User: What surface does this nanobody cover on its target, the transcription antitermination protein NusB from a Rhodospirillaceae bacterium?

Target: MTQQNEKATGGSFAAKRLTRLVAVQALYQASYDEEDLGTILKRCLSESDAILNDEESGGERIGEKPDAQLLSQITQGVTQHRAALEEILAGALSEKFSAGRMEILLKTILLAGVFELHHHAEIPAGVIISDYVDVTHAFFNTKEPGLVNAVLDRLAKALRS

Starting nanobody: QVQLVESGGGLVQPGGSLRLSCAASRSIRSFIIVGWYRQAPGKERESVASHFPGLFDDYADSVKGRFTISRDNAKNTVYLQMNSLKPEDTAVYYCTTRDLVTLEESWGQGTQVTVSS

This is the structural model for those sequences.
């Protein structure tokens, strides 16, 4: 069995990457849930803390805690700017996403990436892209990480010029 | 590191049911994707069912409506309920996990399911 990202074994998910993973989960849930975003975020943070604590009963935590400020910035920002972000993304894609759950998850990853490229100018584009490619690797095994890399790289050139 | 042991396979007649179990060596919590793959003789391994934590369950088209993935976190066990079994469901079934944080994958040794009259 071959693991992806073998060279990142010594702490491959920093707090920022874990934060982005949780943001994608929360944004996806918000697409299908009547609950407000704040309630969804509290639940997602509680579940992420439970994983980190349970992994090492009486031992060392795995990785760092999610950054609550960054999590809120991404999730609220994507929600607030959704229509504009979708237009930007549609301009970078040759085909529309279908209604399939895996395709909606992929779209959610891309929307979060586009949001950060556009609105988090203080974070280097390469860092944003690399983290969302890693998030994509967590859920997808084939062509999708390459697609995310290509689309976000193209958009970074357009949005940060 | 997660170790996985499947059980519940066997011989069953067409139209019958089986429930596969997969015992995990440690907690399968919020950031662990769990899934079932199968491999029939002479064919490539294929995804059957996956549970994406906090998101959704995904199924191969060939098993939708007949198979159900579930988990019991208190028992660290993943299940695959297989109903209305057909001869083409004959395969070795593998339990899998993927840790969303570490990207570590684990695979069980497999359990044989044979659907034959």
């Amino acid at each position: 069995m071959t693991q992806q990202n073998e060279k990142a074994t010594g702490g491959s998910f920093a707090a920022k990457r874990l934060t982005r993973l949780v943001a994608v989960q929360a944004l996806y849930q918000a697409s299908y849930d009547e609950e407000d975003l704040g309630t969804i975020l509290k639940r997602c943070l509680s579940e992420s803390d439970a994983i980190l604590n349970d992994e090492e009963s009486g031992g060392e935590r795995i990785g760092e805690k999610p950054d609550a400020q960054l999590l809120s910035q991404i999730t609220q920002g994507v929600t607030q700017h959704r229509a504009a972000l979708e237009e930007i993304l549609a301009g970078a894609l040759s085909e529309k996403f279908s209604a399939g759950r895996m395709e909606i998850l992929l779209k959610t990853i891309l929307l979060a990436g586009v949001f950060e490229l556009h609105h988090h100018a203080e974070i280097p584009a390469g860092v944003i892209i690399s983290d969302y490619v890693d998030v994509t690797h967590a859920f997808f095994n084939t062509k999708e990480p390459g697609l995310v890399n290509a689309v976000l790289d193209r958009l970074a050139k357009a949005l940060r010029s | 590191q997660v170790q996985l042991v499947e059980s519940g396979g066997g011989l069953v007649q067409p139209g019958g049911s089986l429930r596969l179990s997969c015992a995990a060596s440690r907690s399968i919590r919020s950031f662990i994707i769990v899934g079932w793959y199968r491999q029939a003789p002479g064919k490539e391994r294929e995804s059957v069912a996956s549970h994406f934590p906090g998101l959704f369950d995904d199924y191969a088209d060939s098993v939708k409506g007949r198979f159900t993935i579930s988990r019991d976190n208190a028992k660290n066990t993943v299940y695959l309920q297989m109903n209305s079994l057909k001869p083409e469901d004959t395969a070795v079934y593998y339990c899998t996990t993927r840790d969303l944080v570490t990207l570590e994958e684990s695979w069980g040794q497999g359990t044989q399911v044979t659907v034959s009259s």

Advisor: It covers a mostly helical surface with both nonpolar and polar side chains. CDR1 lies over NusB's Leu18, Leu21 and Ile51, CDR2 reaches from its Gln25 and Tyr28 to Met102 and Leu105, and CDR3 meets its Ala138 and Phe139. Numbering is sequential along each chain, not by an antibody scheme. All structures and binding outcomes here are computed, not measured.

User: What does glycine 54 to leucine do?

Advisor: Gly54, in CDR2, makes a backbone hydrogen bond to NusB's Gln29. The mutant comes out ahead in the prediction and becomes the working design. Leucine keeps that bond and rests against the target's Gln25, Cys44 and Glu47, probably covering surface that glycine leaves bare.

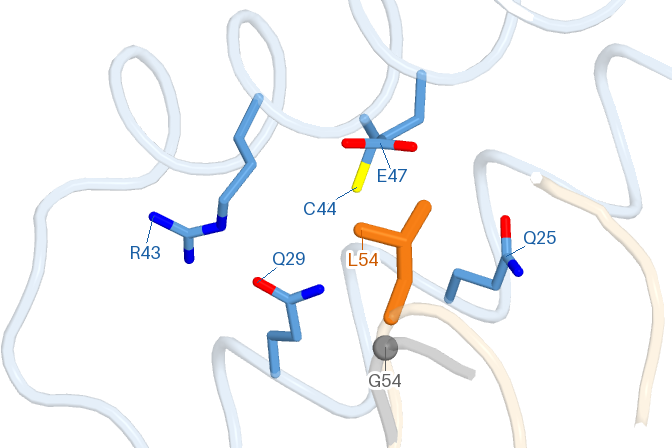
Glycine 54 to leucine, with the old residue gray, the new one orange, and NusB's Gln25, Gln29, Cys44 and Glu47 blue. Dashes in these pictures mark polar contacts in a single prediction; the discussion ignores those that don't recur across predictions.

User: And leucine 100 to arginine?

Advisor: This CDR3 leucine touches NusB's Leu21, Ala138 and Phe139. The mutant underperforms in silico, so leucine stays. Arginine hydrogen-bonds to the backbone of the target's Glu64, and the nanobody shifts, losing the bond from its Pro53 to NusB's Gln25. In this setting, new polar contacts apparently fail to repay the lost packing.

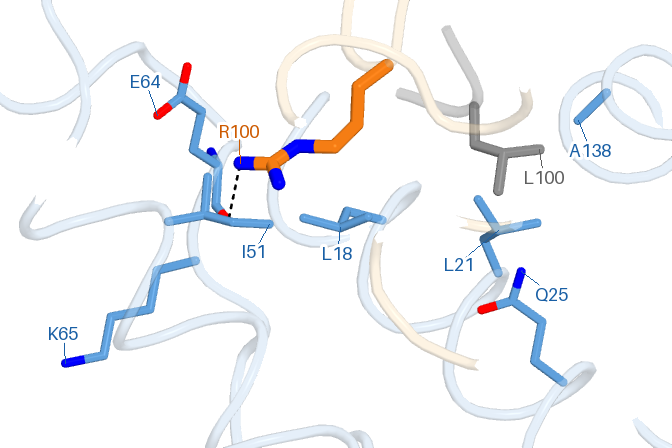
Leucine 100 to arginine, near NusB's Leu21, Glu64 and Ala138.

User: What about phenylalanine 56 to valine?

Advisor: Phe56, in CDR2, sits among NusB's Tyr28, Arg101 and Met102. Valine comes out far behind in the prediction and is dropped. The nanobody can no longer be placed reliably, perhaps because a short branched side chain cannot fill the ring's space.

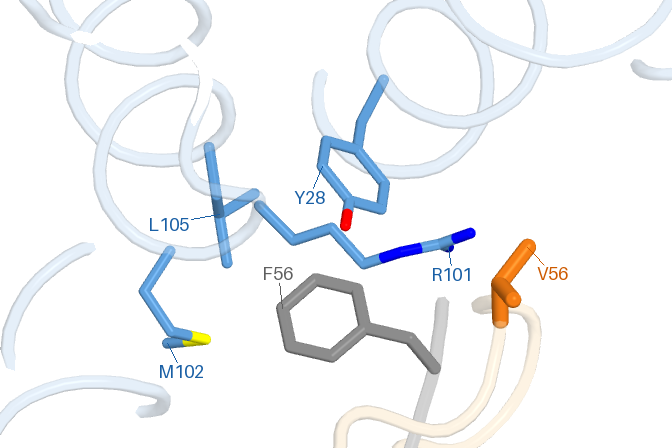
Phenylalanine 56 to valine, with NusB's Tyr28, Arg101, Met102 and Leu105.

User: How does leucine 54 to glutamate fare?

Advisor: Leu54 lies against the target's Gln25, Cys44 and Glu47. This mutant underperforms badly in silico, and leucine remains. No dependable binding arrangement emerges, though repulsion between the new carboxylate and NusB's Glu47 is a plausible cause.

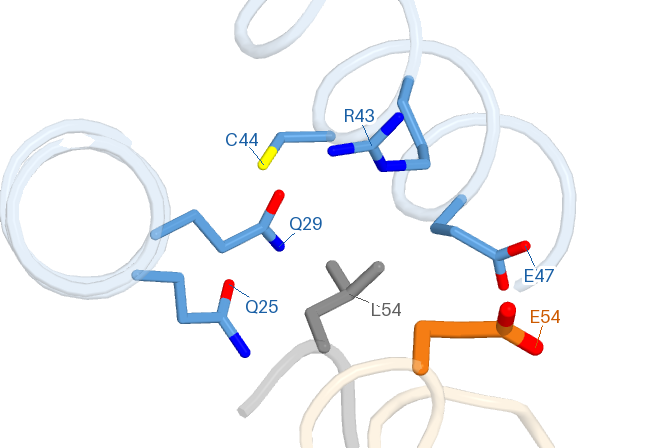
Leucine 54 to glutamate, laid onto the earlier design's pose beside NusB's Gln25, Cys44 and Glu47.

User: And proline 53 to serine?

Advisor: Pro53, in CDR2, bonds through its backbone to NusB's Gln25. Serine outperforms it in silico and is carried forward. The bond persists while the nanobody shifts: its Ile32 gains the target's Leu21 and Phe139, its Leu100 leaves Ala138 and Phe139, and its Phe31 leaves Ile51. Removing proline's constraint may let the loop settle differently.

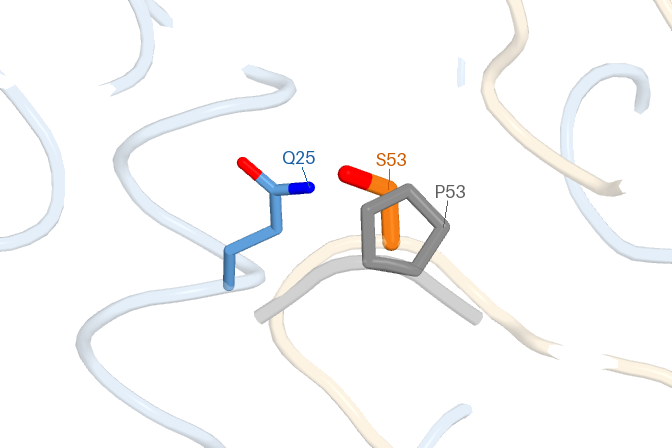
Proline 53 to serine, beside NusB's Gln25.

User: What happens with phenylalanine 56 to tyrosine?

Advisor: The ring now touches NusB's Tyr28, Arg101, Met102 and Leu105. In the prediction, tyrosine comes out far behind, so phenylalanine stays. The mutant has no trustworthy placement, suggesting that this site lacks room or a partner for the added hydroxyl.

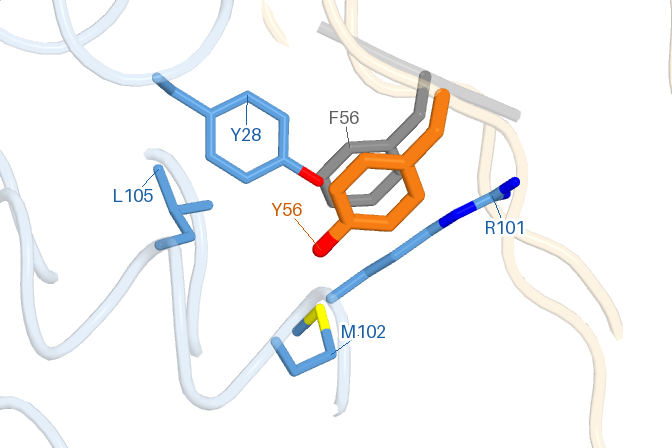
Phenylalanine 56 to tyrosine, among NusB's Tyr28, Arg101, Met102 and Leu105.

User: And leucine 54 to phenylalanine?

Advisor: Leu54 still meets the target's Gln25, Cys44 and Glu47. The mutant underperforms in silico and is set aside. Phenylalanine keeps the backbone bond and most of the packing but loses NusB's Cys44, so a flat ring probably fits less well than leucine's branched tip.

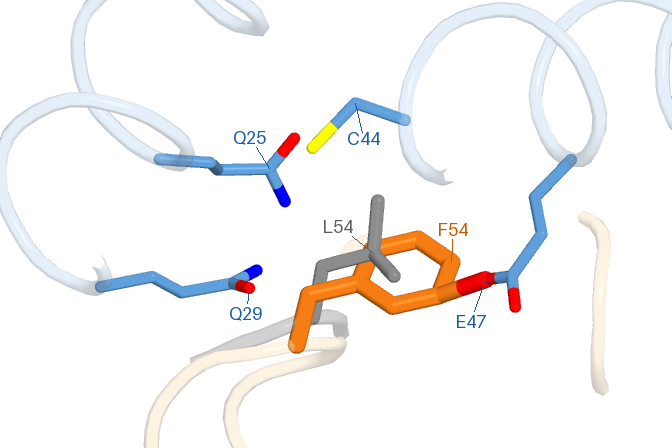
Leucine 54 to phenylalanine, with NusB's Gln25, Gln29, Cys44 and Glu47.

User: What about isoleucine 32 to valine together with leucine 100 to arginine?

Advisor: Ile32, in CDR1, touches NusB's Leu21 and Phe139, while Leu100 now lies on its Leu18 and Ile51. The pair comes out far ahead in the prediction, and both join the working design. Each new residue keeps those contacts, and arginine adds a hydrogen bond to the target's Ser48. CDR3 also gains packing on NusB's Arg17 and Glu64, though it loses bonds to His137 and Asn141.

Arginine has different neighbors than when it was tried alone, which may explain the contrast, but neither mutation can take the credit separately.

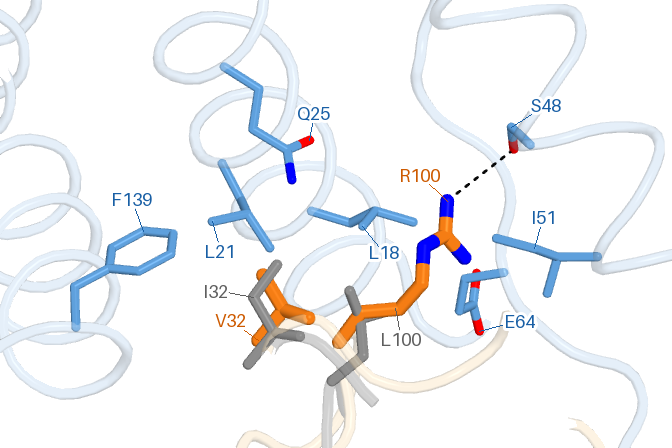
Isoleucine 32 to valine and leucine 100 to arginine, with NusB's Leu18, Leu21, Ser48, Ile51 and Phe139.

User: And arginine 100 to lysine with valine 101 to tryptophan?

Advisor: Arg100 contacts NusB's Leu18, Ile51 and Ser48. Its neighbor Val101 touches the target's Glu64 and makes a backbone bond to Arg17. The mutant underperforms in silico, and neither mutation is kept. Tryptophan spreads onto NusB's Ala14, Ala15, Leu18 and Gly63, but lysine retains only Leu18. Losing arginine's contacts may outweigh the added packing, although the effects are not separated.

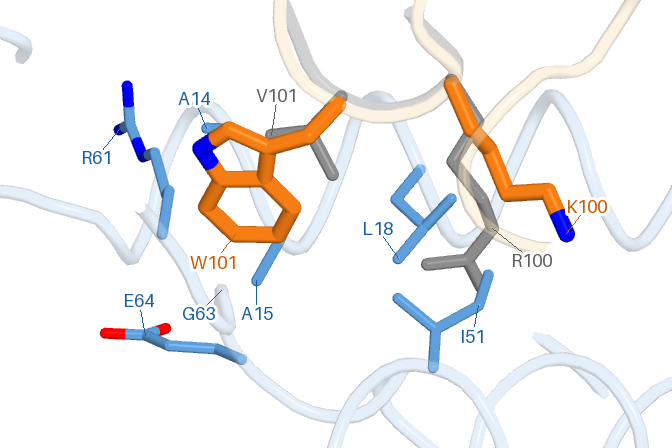
Arginine 100 to lysine and valine 101 to tryptophan, near NusB's Ala14, Leu18, Ile51 and Glu64.

User: What does isoleucine 33 to arginine do?

Advisor: Ile33, in CDR1, rests on NusB's Phe139. The mutant outperforms the working design in silico and replaces it. Arginine only grazes the target's Ala138, so its own contacts do not explain the gain. The effect may be indirect: while some contacts disappear elsewhere, the nanobody's Arg26 reaches NusB's Glu60, its Ser30 bonds to Glu55, and its Leu54 regains Glu47.

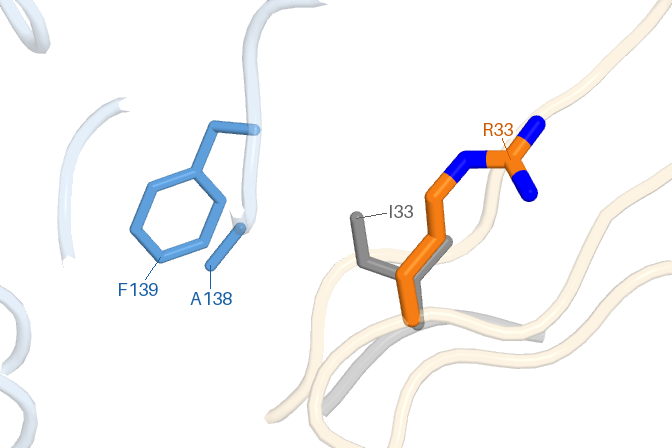
Isoleucine 33 to arginine, beside NusB's Ala138 and Phe139.

User: How about valine 32 to isoleucine with phenylalanine 56 to methionine?

Advisor: Val32 sits on NusB's Leu21 and Phe139, and Phe56 on its Tyr28, Arg101, Met102 and Leu105. This pair comes out far behind in the prediction and is discarded. Isoleucine adds the target's Ala138, whereas methionine holds only Arg101. The missing ring is a likely cause, but extra bulk at position 32 could contribute.

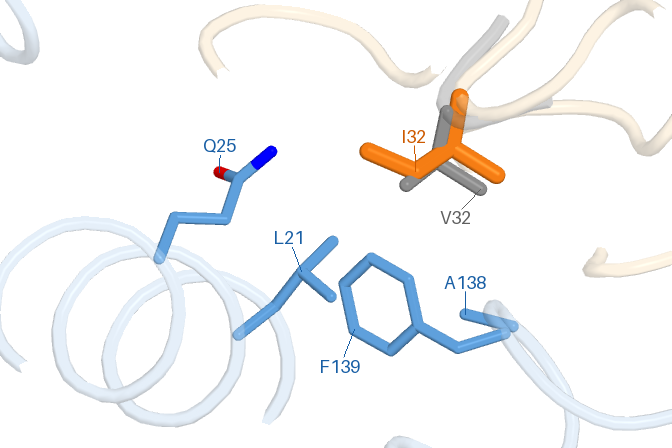
Valine 32 to isoleucine, with NusB's Leu21, Ala138 and Phe139.

User: And valine 101 to leucine?

Advisor: Val101 touches NusB's Glu64 and bonds to its Arg17. The two designs come out about level in the prediction, so valine stays. Leucine preserves both contacts and adds the target's Ala14 and Leu18, suggesting that more packing here is worth little.

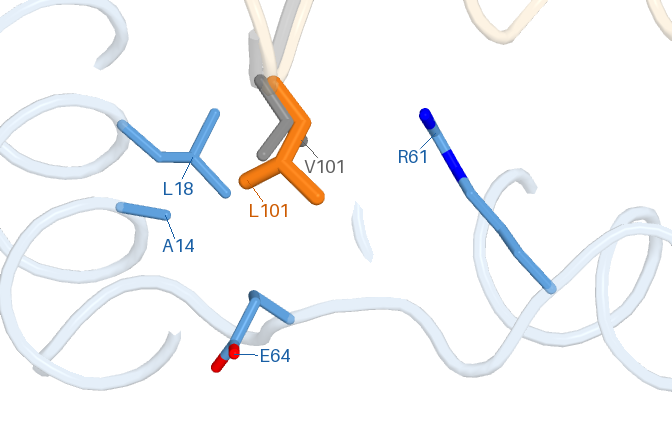
Valine 101 to leucine, near NusB's Ala14, Leu18 and Glu64.

User: What about phenylalanine 56 to leucine?

Advisor: Phe56 spans the target's Tyr28, Arg101, Met102 and Leu105. Leucine underperforms by a wide margin in silico and is not adopted. It reaches only NusB's Arg101, so being hydrophobic seems insufficient without the ring's size and shape.

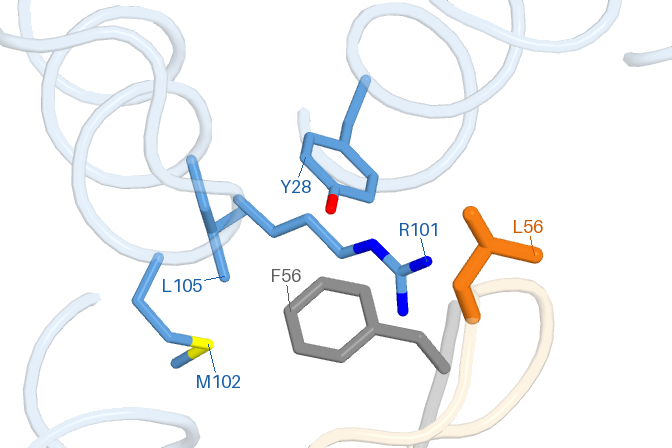
Phenylalanine 56 to leucine, among NusB's Tyr28, Arg101, Met102 and Leu105.

User: And valine 32 to leucine?

Advisor: Val32 lies against NusB's Leu21 and Phe139. The prediction puts this mutant far behind, and valine remains. Leucine keeps those contacts and adds the target's Ala138, but the nanobody's Arg98 loses NusB's His137 and its Arg26 loses Glu60. The larger side chain probably nudges neighboring loops out of place.

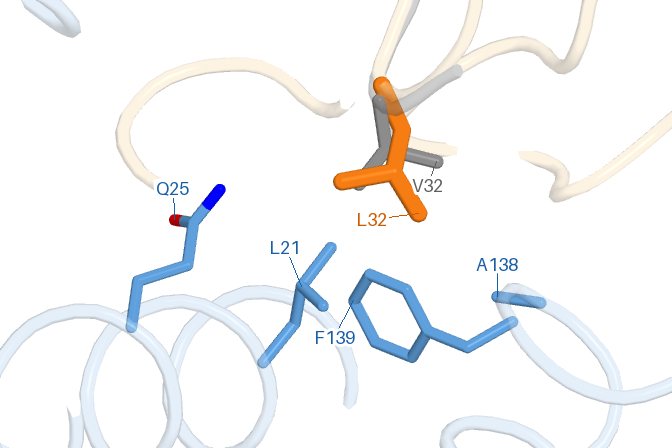
Valine 32 to leucine, with NusB's Leu21, Ala138 and Phe139.

User: How does aspartate 57 to tryptophan fare?

Advisor: Asp57, in CDR2, has no lasting contact with NusB. The mutant comes out behind in the prediction, so aspartate stays. Tryptophan merely brushes the target's Arg101, and the nanobody's Arg98 gains a bond to Asn141. These contacts do not explain the decline.

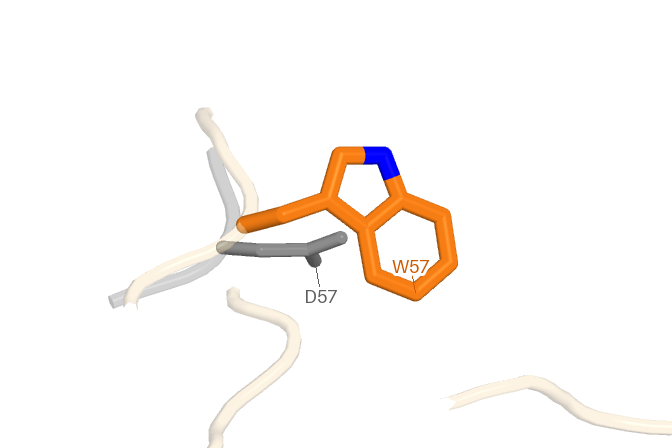
Aspartate 57 to tryptophan, with no target residue near enough to draw.

User: And arginine 100 to isoleucine?

Advisor: Arg100 lies along NusB's Leu18 and Ile51 and bonds to its Ser48. Isoleucine underperforms in silico and is not kept. It retains the packing and adds the target's Leu21 but cannot form the hydrogen bond, and contacts with NusB's Glu55, Glu60 and Glu64 vanish elsewhere. Arginine's polar tip appears useful in this arrangement.

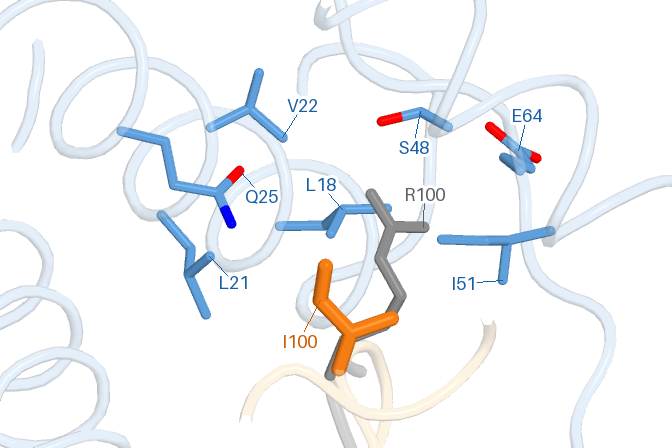
Arginine 100 to isoleucine, near NusB's Leu18, Leu21, Ser48 and Ile51.

User: Which design is best overall?

Advisor: It is the working design carrying isoleucine 32 to valine, isoleucine 33 to arginine, proline 53 to serine, glycine 54 to leucine and leucine 100 to arginine. It comes out far ahead of the starting nanobody in the prediction, with a confidently modelled interface.

Its sequence: QVQLVESGGGLVQPGGSLRLSCAASRSIRSFVRVGWYRQAPGKERESVASHFSLLFDDYADSVKGRFTISRDNAKNTVYLQMNSLKPEDTAVYYCTTRDRVTLEESWGQGTQVTVSS

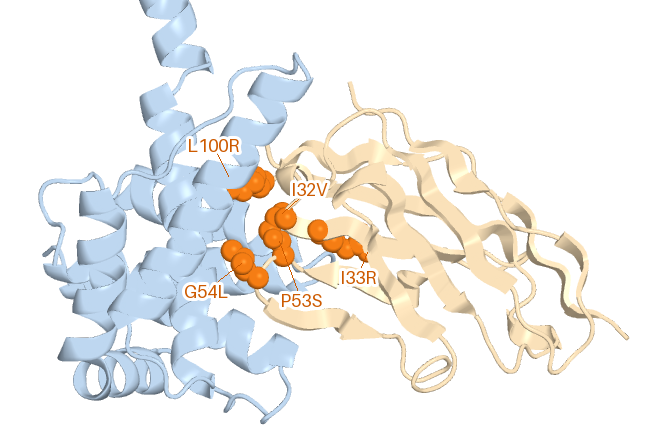
The whole final complex, with NusB pale blue, the nanobody pale orange, and side chains that differ from the start as orange spheres.

User: So what does this target want from a binder?

Advisor: The predictions favor phenylalanine at nanobody position 56, against NusB's Tyr28, Arg101, Met102 and Leu105. They favor leucine at 54, beside the target's Gln25 and Glu47, and a compact valine at 32, on its Leu21 and Phe139. Serine at 53 and arginine at 33 are also preferred, probably for how they seat the loops. With Ser53 and Val32 in place, arginine suits position 100, combining packing on NusB's Leu18 and Ile51 with a bond to its Ser48.

The modelled interface also includes packing by the nanobody's Phe52 and Leu55, and salt bridges from its Arg29 and Asp99 to NusB's Glu47 and Arg61, though no mutant tests these.

The predictions argue against a smaller or hydroxylated side chain at 56, glutamate or phenylalanine at 54, leucine at 32 and tryptophan at 57, and show no clear benefit from enlarging 101. They favor side chains that fit their immediate surroundings over those that simply touch more of the target.